Side-chain swaps in a minibinder against a Planctomycetota phosphatase

The target is a dual specificity protein phosphatase family protein from Planctomycetota, or possibly one domain of it: MRKVEGYSLWLGNIGDMLNLTAVLDNEIRAIVDLAAEEPIPQITRDLIYHRFPLQDGAGNDSWLLDHAVSCVARLIAAGVPTLIYCSAGMSRTPAIGAAAIARTTNRELATTLRNVGRDGPTDVSPGLIADLQAILQ

The starting design is an 82-residue minibinder: MSKMEKLKEKAEKKLKELGIEIESLKVFDSSGNVLIKDYFHEEEVAKVLEELAEEYNLEVKLVGRYEKIKRALFWIKEKEEQ

Predicted starting complex, target first:
């Protein structure tokens, strides 16, 4: 998993989530699970857990995308150490993280996507970007 | 057919010939990523991907090995220091 510069936010995948040592060492308090295709992991009772079962690419329900973005936006605004994860951590995870930052900072999604992608592996599906741009209007 | 789509086809073919199960393989304009199910073969997969990526002036990075789910994730990307 990797930390987003300037935020109490980590980006990862299901493998990072299952590495409880790393989750504990980074003092993560909230989990945002975006992986529709992955089973629900075993969660300790001390973690706040949110699940928004997104598919990669276009076609996710707009209210589901909006809820996921709003959830992350509220967590980072409150300074709650948060891990967002999906299956590979390459598309849904950086996309939702960037959209939440765009919403909380009133910045363009394209700018926040570049900032999130600068520091690590990202391959965000164009259809997902388009759907997120539509909800951030 | 774009060069990244050709890379994808070659990678799928070579990995299947090695008996490697692919969880996902996605390509974009100048990058891609490969998630494999059998991480024990990561070195063989890395060599295959590196040879293919070199044909397209790209590089490969191992993003991680995930022992509990027996997966490995590779990133095919543009070379950095240019």
């Amino acid at each position: 998993m990797r930390k987003v510069e300037g935020y109490s936010l980590w980006l990862g995948n299901i493998g990072d989530m299952l590495n409880l040592t790393a989750v504990l060492d980074n003092e993560i308090r909230a989990i945002v699970d975006l992986a529709a295709e992955e089973p629900i992991p075993q969660i300790t009772r001390d973690l706040i857990y949110h699940r928004f079962p997104l598919q990669d690419g276009a076609g996710n329900d707009s209210w589901l995308l909006d809820h996921a973005v709003s959830c992350v936006a509220r967590l980072i605004a409150a300074g709650v150490p948060t891990l967002i994860y999906c299956s590979a951590g390459m598309s849904r995870t950086p996309a939702i993280g960037a959209a939440a930052i765009a919403r909380t900072t009133n910045r363009e999604l394209a700018t926040t996507l570049r900032n999130v992608g600068r520091d690590g592996p990202t391959d965000v599906s164009p259809g997902l970007i388009a759907d997120l741009q539509a909800i951030l209007q | 057919m774009s060069k990244m789509e050709k890379l994808k086809e070659k990678a799928e073919k070579k990995l299947k010939e090695l008996g490697i199960e692919i969880e996902s393989l996605k390509v974009f304009d100048s990058s891609g990523n490969v998630l494999i199910k059998d991480y024990f073969h990561e070195e063989e997969v890395a060599k295959v991907l590196e040879e293919l990526a070199e044909e397209y002036n790209l590089e490969v990075k191992l993003v991680g090995r995930y022992e509990k789910i027996k997966r490995a994730l590779f990133w095919i990307k543009e070379k950095e220091e240019q």

The site is built mostly from target loops. It has acidic groups at Glu37, Glu38, Asp56 and Asp123, and nonpolar surface at Ala88, Met90 and Pro121, with more on a helix carrying Ile14, Gly15 and Leu18. The binder faces it with four strands and their loops.

Structures and outcomes are computed, not measured, with each change judged by how a prediction model rates the interface. Every step makes its swaps in the parent sequence, meaning the best binder so far.

Step 1 is Gly32Lys + Asn33Met, on the binder's second strand. Gly32 grazes target Asp123, while Asn33 hydrogen bonds to that aspartate and rests on target Met90. The pair is predicted to be very damaging, and no reliable pose emerges. Methionine cannot replace the amide's hydrogen bond, and lysine may crowd the glycine's position.

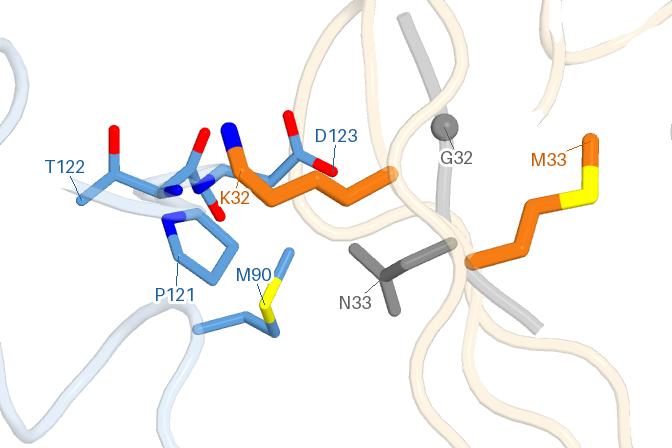
Gly32Lys + Asn33Met laid onto the parent's pose near target Met90 and Asp123, with old side chains gray, new ones orange and target residues blue. The close-ups each come from a single predicted structure, whose polar contacts are dashed; the discussion ignores those that don't recur across predictions.

Step 2 is Phe28Tyr + Tyr66Met + Trp75Tyr. Phe28, in a loop, lies against target Asp123 and Pro126. Tyr66, on the third strand, hydrogen bonds to target Asn13 and covers Gly15, and Trp75, on the fourth, covers target Met90 and Pro121 and bonds to Asp123. The modelled interface improves greatly, and this becomes the parent sequence. Tyr28 adds a hydrogen bond to target Asp56 and contact with Ser125. Met66 gives up the bond to target Asn13 but reaches nonpolar Ile14, and Tyr75 keeps the packing while bonding to the backbone of target Thr122. Binder Lys26 and Ile69 also settle against target Asp56 and Leu18, respectively. A closer overall fit is plausible, though no single swap can take the credit.

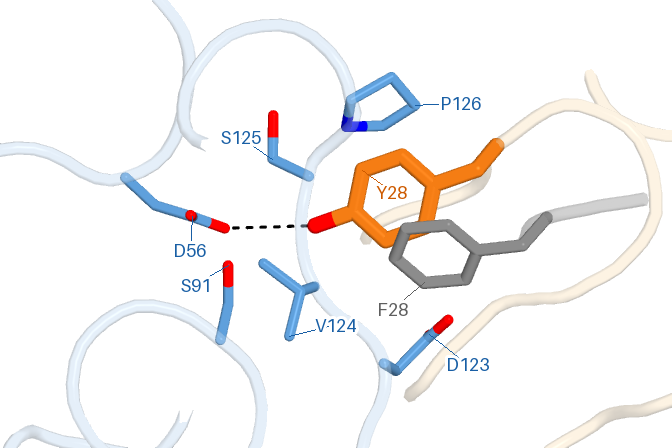
Phe28Tyr with target Asp56, Asp123, Ser125 and Pro126.

Step 3 is Asp29Glu + Leu35Met. Loop residue Asp29 has no lasting contact, and Leu35, on the second strand, brushes target Ser87. The swaps are predicted to be tolerated, with no clear gain, so the parent sequence stays. Met35 lies against target Ala88, apparently too small an addition to matter here.

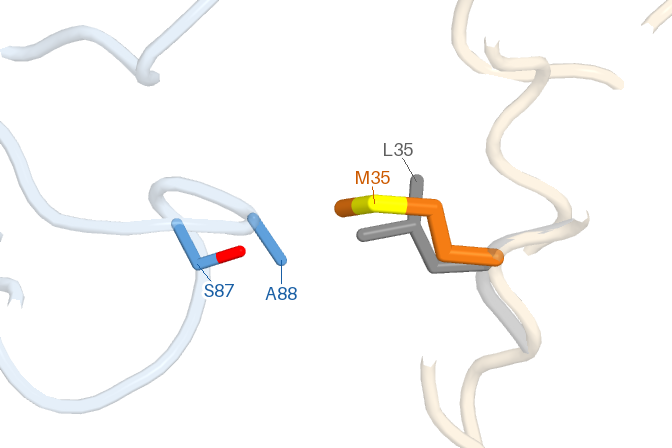
Leu35Met beside target Ser87 and Ala88.

Step 4 is Lys26His + Gly32Arg + Asn33Arg. Lys26, on the first strand, forms a salt bridge with target Asp56 despite the nearby positive charge of target Arg92. Gly32 and Asn33 face target Asp123. The modelled interface deteriorates sharply, leaving no dependable placement. Histidine probably weakens the salt bridge, and two arginines may be too bulky even beside an acid.

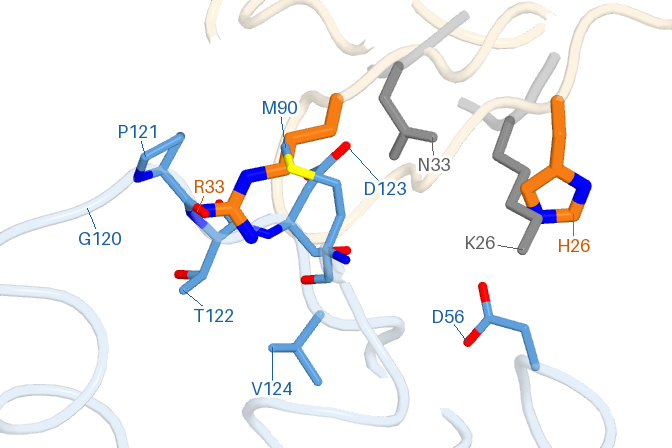
Asn33Arg and Lys26His laid onto the parent's pose near target Asp56, Met90 and Asp123.

Step 5 is Glu23Lys + Ser30Val + Leu35Met. Glu23, on the first strand, sits near the like charge of target Glu38, loop residue Ser30 has no steady partner, and Leu35 skims target Ser87. The prediction is essentially unchanged, and nothing is kept. Met35 again meets target Ala88, and Val30 stays free. Lys23 only grazes target Glu37 and Glu38, perhaps too loosely for the charge reversal to count.

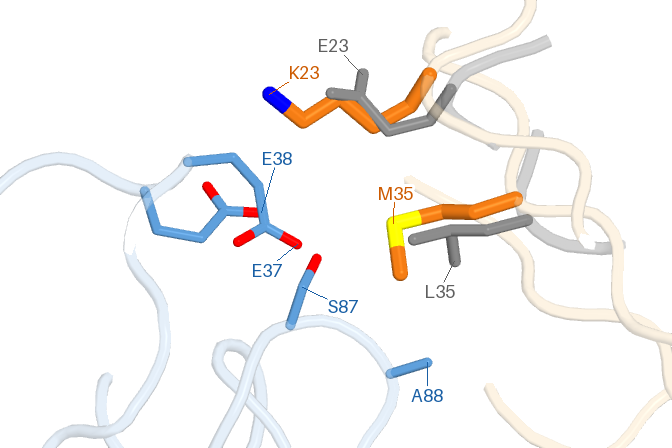
Leu35Met and Glu23Lys with target Glu37, Glu38, Ser87 and Ala88.

Step 6 is Lys26Glu + Tyr28Phe + Gly32Asn. Lys26 and Tyr28 both make polar contacts with target Asp56, and Gly32 borders target Asp123. This variant is predicted to bind far more weakly, and its pose is uncertain. A likely contributor is that target Asp56 loses both partners and is offered a repelling carboxylate.

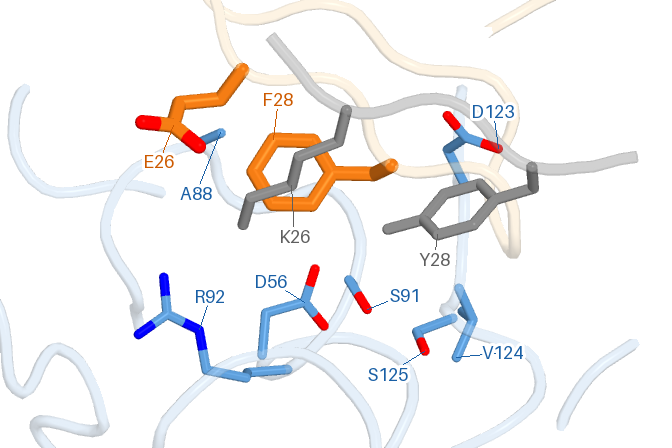
Tyr28Phe and Lys26Glu laid onto the parent's pose near target Asp56, Arg92 and Asp123.

Step 7 is Gly32His + Arg71Lys. Gly32 lies just at target Asp123, and Arg71, on the fourth strand, forms a salt bridge with target Glu38. The predicted damage is severe, with no convincing pose. Lysine keeps the charge but lacks arginine's reach and broad bonding group, though a ring at position 32 could equally be responsible.

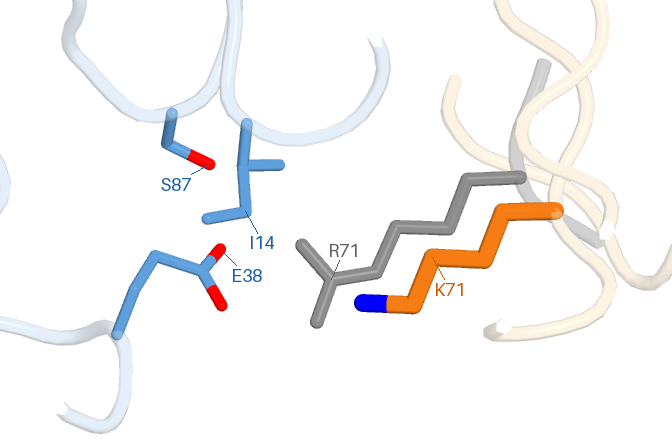
Arg71Lys with target Ile14, Glu38 and Ser87.

Step 8 is Asp38Asn + Phe40Lys + Gly64Ala. Binder Asp38 and Phe40 are loop residues, Gly64 is on the third strand, and none holds a contact with the target. The modelled interface is about as good as before, and the parent sequence stands. Only Ala64 comes within reach, lightly touching target Asn13, which may explain the indifference.

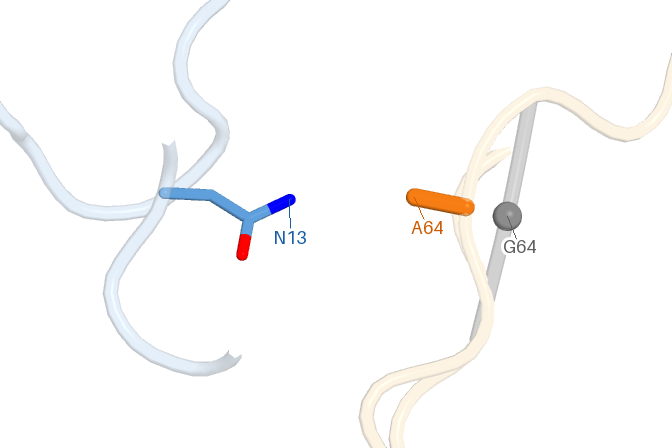
Gly64Ala beside target Asn13.

Step 9 is Asn33Gln + Leu35Glu + Ile69Gln. Asn33 bonds to target Asp123, Leu35 brushes target Ser87, and loop residue Ile69 leans on target Ile14 and Leu18. Predicted binding is much weaker, and the binder finds no settled position. The longer amide may misplace a hydrogen bond, while the other swaps put polar groups near nonpolar surface and add negative charge to an acidic site.

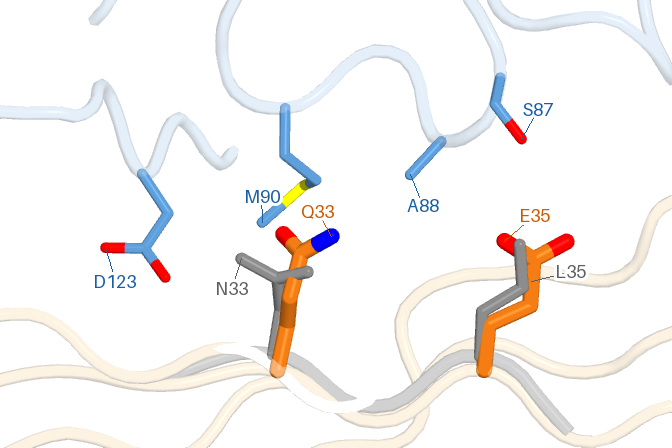
Asn33Gln and Leu35Glu laid onto the parent's pose near target Ser87, Ala88, Met90 and Asp123.

Step 10 is Leu35Arg + Lys68Arg + Tyr75Gly. Leu35 is near target Ser87, and loop residue Lys68 rests on target Leu18. Tyr75 spans target Met90, Pro121 and Asp123 and bonds to the Thr122 backbone. The modelled interface deteriorates badly, with no trustworthy pose. Glycine removes everything the tyrosine side chain supplies, a plausible cause, although the arginines may contribute.

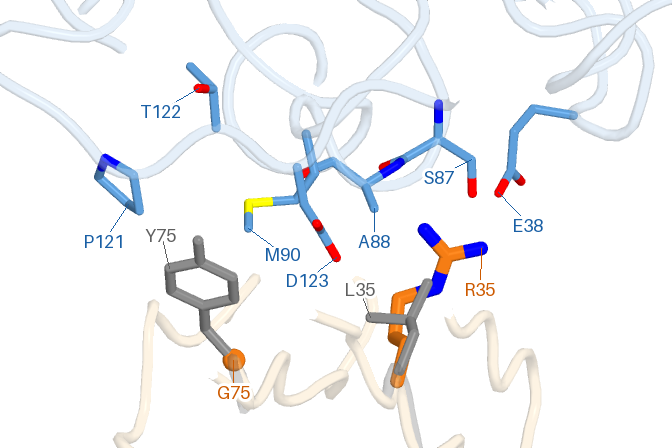
Tyr75Gly and Leu35Arg laid onto the parent's pose near target Ser87, Met90, Pro121 and Thr122.

Step 11 is Ser24Leu + Tyr75Lys. Ser24, on the first strand, has no regular contact, while Tyr75 covers target Met90, Pro121 and Asp123. The combination is predicted to be strongly damaging. Leu24 just reaches target Ala88. Lys75 loses target Pro121 but keeps Met90, Asp123 and the bond to the Thr122 backbone. These modest changes do not explain so large a loss.

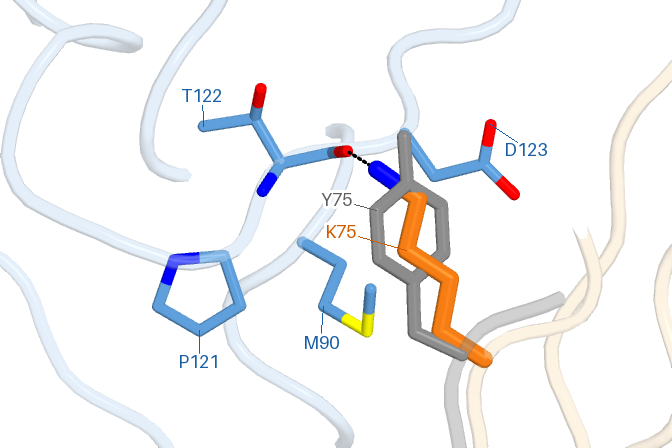
Tyr75Lys with target Met90, Pro121, Thr122 and Asp123.

Step 12 is Leu35Met + Tyr75Lys. Leu35 skims target Ser87, and Tyr75 lies across target Met90 and the Pro121 loop. The variant is predicted to bind more tightly and becomes the parent sequence. Met35 meets target Ala88, and Lys75 makes the same contacts as in step 11. Lysine is therefore acceptable here, which casts suspicion on Leu24 in that step. Since Met35 brings no gain in steps 3 and 5, the benefit may depend on the pairing.

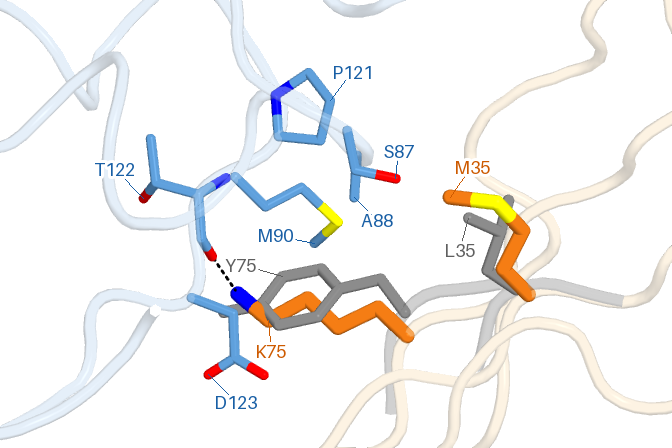
Tyr75Lys and Leu35Met with target Ala88, Met90, Thr122 and Asp123.

Step 13 is Asn33Asp + Lys75Phe. Both old residues touch target Met90, with Asn33 bonding to target Asp123 and Lys75 to the backbone of target Thr122. The modelled interface deteriorates greatly. The binder shifts, neither new residue holds a contact, and binder Lys26 and Val63 lose their packing against target Asp56 and Met90, respectively. Asp33 probably repels target Asp123, and phenylalanine has no side-chain donor for the backbone bond.

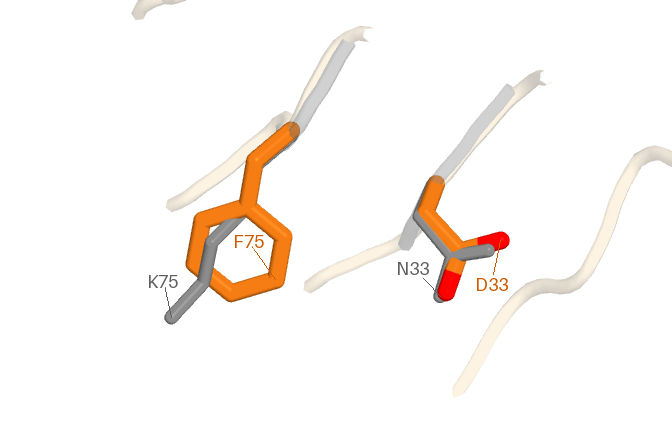
Lys75Phe and Asn33Asp, with the old binder laid onto the new pose and no target residue near enough to draw.

Step 14 is Gly32Asn + Lys68Leu + Lys75Glu. Gly32 and Lys68 lightly touch target Asp123 and Leu18, respectively, and Lys75 bonds to the backbone of target Thr122. Far weaker binding is predicted, without a credible pose. Glutamate cannot donate that bond and would sit near target Asp123, and the loss of glycine may add to the harm.

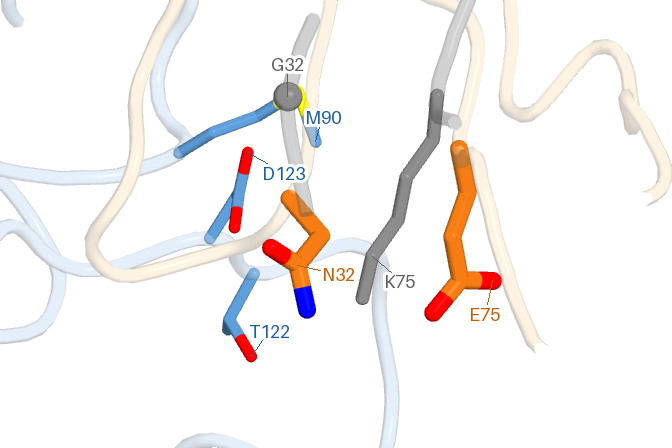
Lys75Glu and Gly32Asn laid onto the parent's pose near target Met90, Thr122 and Asp123.

Step 15 is Arg71Ala + Leu73Met, both on the fourth strand. Arg71 pairs with target Glu38, and Leu73 sits on target Ala88 and Met90. The swaps are predicted to be highly damaging, and the binder cannot be placed reliably. Losing the salt bridge is a likely cause, consistent with step 7, but neither step changes Arg71 alone.

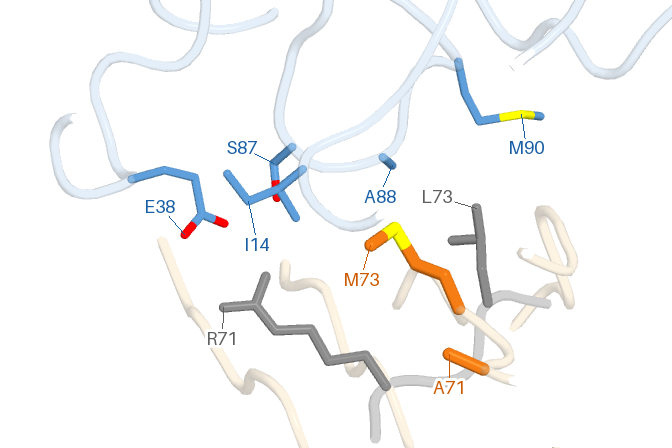
Leu73Met and Arg71Ala with target Glu38, Ala88 and Met90.

Step 16 is Glu23Lys + Tyr28Trp + Glu55Lys. Glu23 is near target Glu38, and Glu55, on the second helix, has no steady contact. Tyr28 bonds to target Asp56 and lies on Asp123, Ser125 and Pro126. The modelled interface improves, and all three swaps enter the parent sequence. Trp28 trades the bond to target Asp56 for packing, extends over Gly57 and Val124, and hydrogen bonds to Asp123, including its backbone. Lys23 grazes target Glu37 and Glu38, and Lys55 stays free. The larger ring seems the likeliest contributor, though added positive charge may also suit this acidic site.

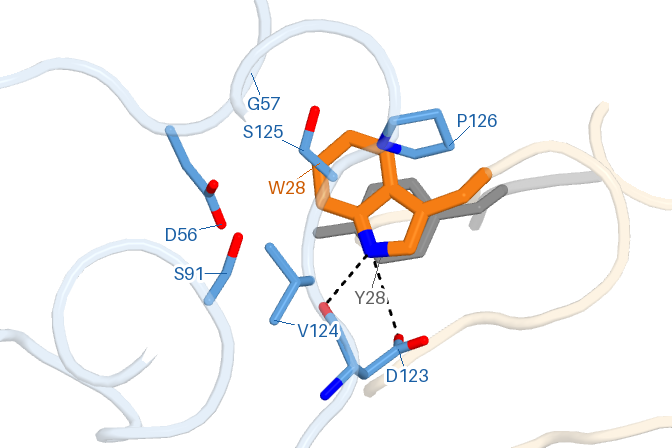
Tyr28Trp with target Asp56, Gly57 and Asp123 through Pro126.

Step 17 is Ser31Ala + Met66His + Lys75Glu. Ser31, on the second strand, bonds to target Asp123, Met66 covers target Asn13, Ile14 and Gly15, and Lys75 meets target Met90 and Thr122. Predicted binding falls steeply, and no pose is secure. Two hydrogen bond donors are removed and a nonpolar side chain turns polar, so any of the swaps could be responsible.

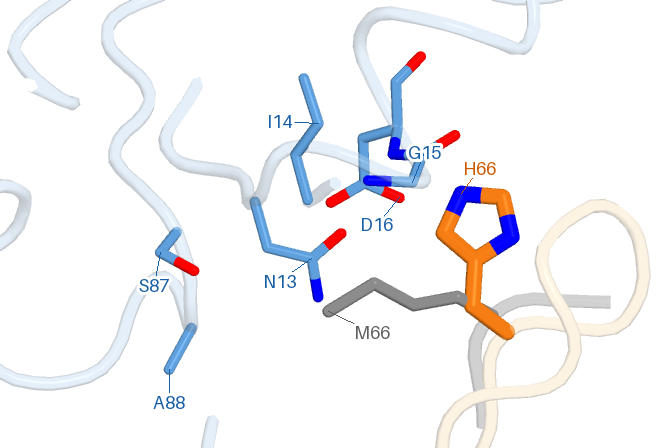
Met66His laid onto the parent's pose near target Asn13, Ile14 and Gly15.

Step 18 is Ile69Ala + Lys75Arg. Ile69 leans on target Leu18, while Lys75 touches target Met90 and bonds to the Thr122 backbone. This variant is predicted to bind more weakly. Arg75 reproduces the lysine's contacts, but Ala69 hardly reaches target Leu18 and binder Met66 loses target Ile14. Thinner packing against the target helix is the more likely explanation.

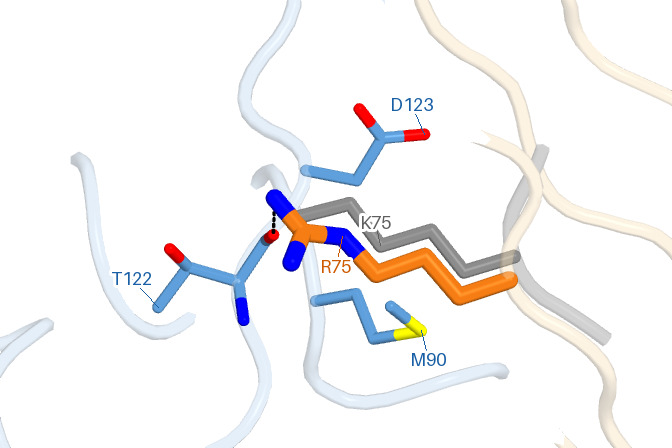
Lys75Arg with target Met90, Thr122 and Asp123.

Step 19 is Gly32His + Lys75His. Gly32 borders target Asp123, and Lys75 runs past target Met90 to the Thr122 backbone. The modelled interface deteriorates severely, leaving the pose unresolved. Histidine may be too large at position 32, too short at position 75, or both.

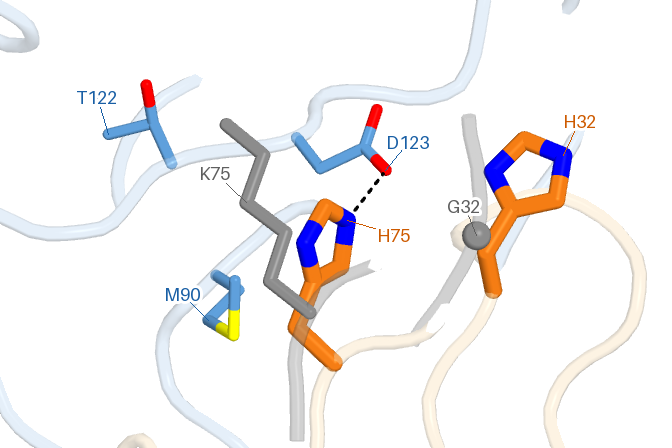
Lys75His and Gly32His laid onto the parent's pose near target Met90, Thr122 and Asp123.

The best design comes from step 16, with a confidently modelled interface that is far better than the starting one. Relative to the start it carries Glu23Lys + Phe28Trp + Leu35Met + Glu55Lys + Tyr66Met + Trp75Lys: MSKMEKLKEKAEKKLKELGIEIKSLKVWDSSGNVMIKDYFHEEEVAKVLEELAEKYNLEVKLVGRMEKIKRALFKIKEKEEQ

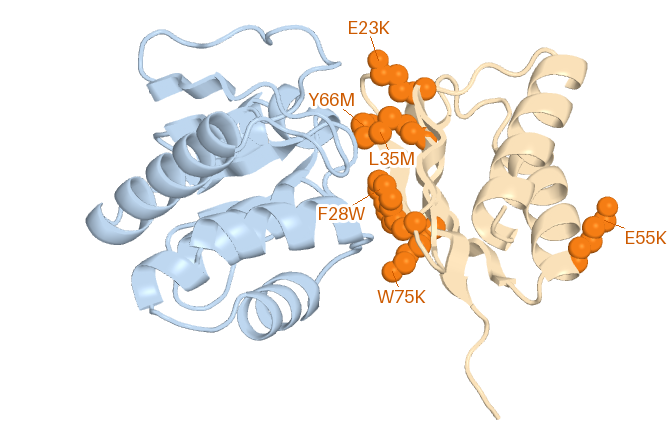
The final complex, with the target pale blue, the binder pale orange and side chains that differ from the start as orange spheres.

The predictions favor a binder that gives the target's acids suitable partners. Binder Lys26 pairs with target Asp56, Arg71 pairs with target Glu38, and the small neutral side chains of Ser31 and Asn33 hydrogen bond to target Asp123. Binder position 28 suits a large aromatic that can donate a hydrogen bond. Position 75 suits a side chain that lies along target Met90 and donates to the Thr122 backbone, as tyrosine does, or lysine when accompanied by binder Met35.

Around these polar contacts, the predictions favor nonpolar packing: binder Met35 and Leu73 on target Ala88, Val63 on target Met90 and Pro121, and Met66 and Ile69 on the target helix from Ile14 to Leu18.

They disfavor variants with acids at binder positions 26, 33, 35 or 75, or with side chains cut short at 69, 71 or 75. Every variant that replaces binder Gly32 or Asn33 also fares far worse, so both look worth keeping. Because the swaps always come in groups, these preferences for single positions remain inferences.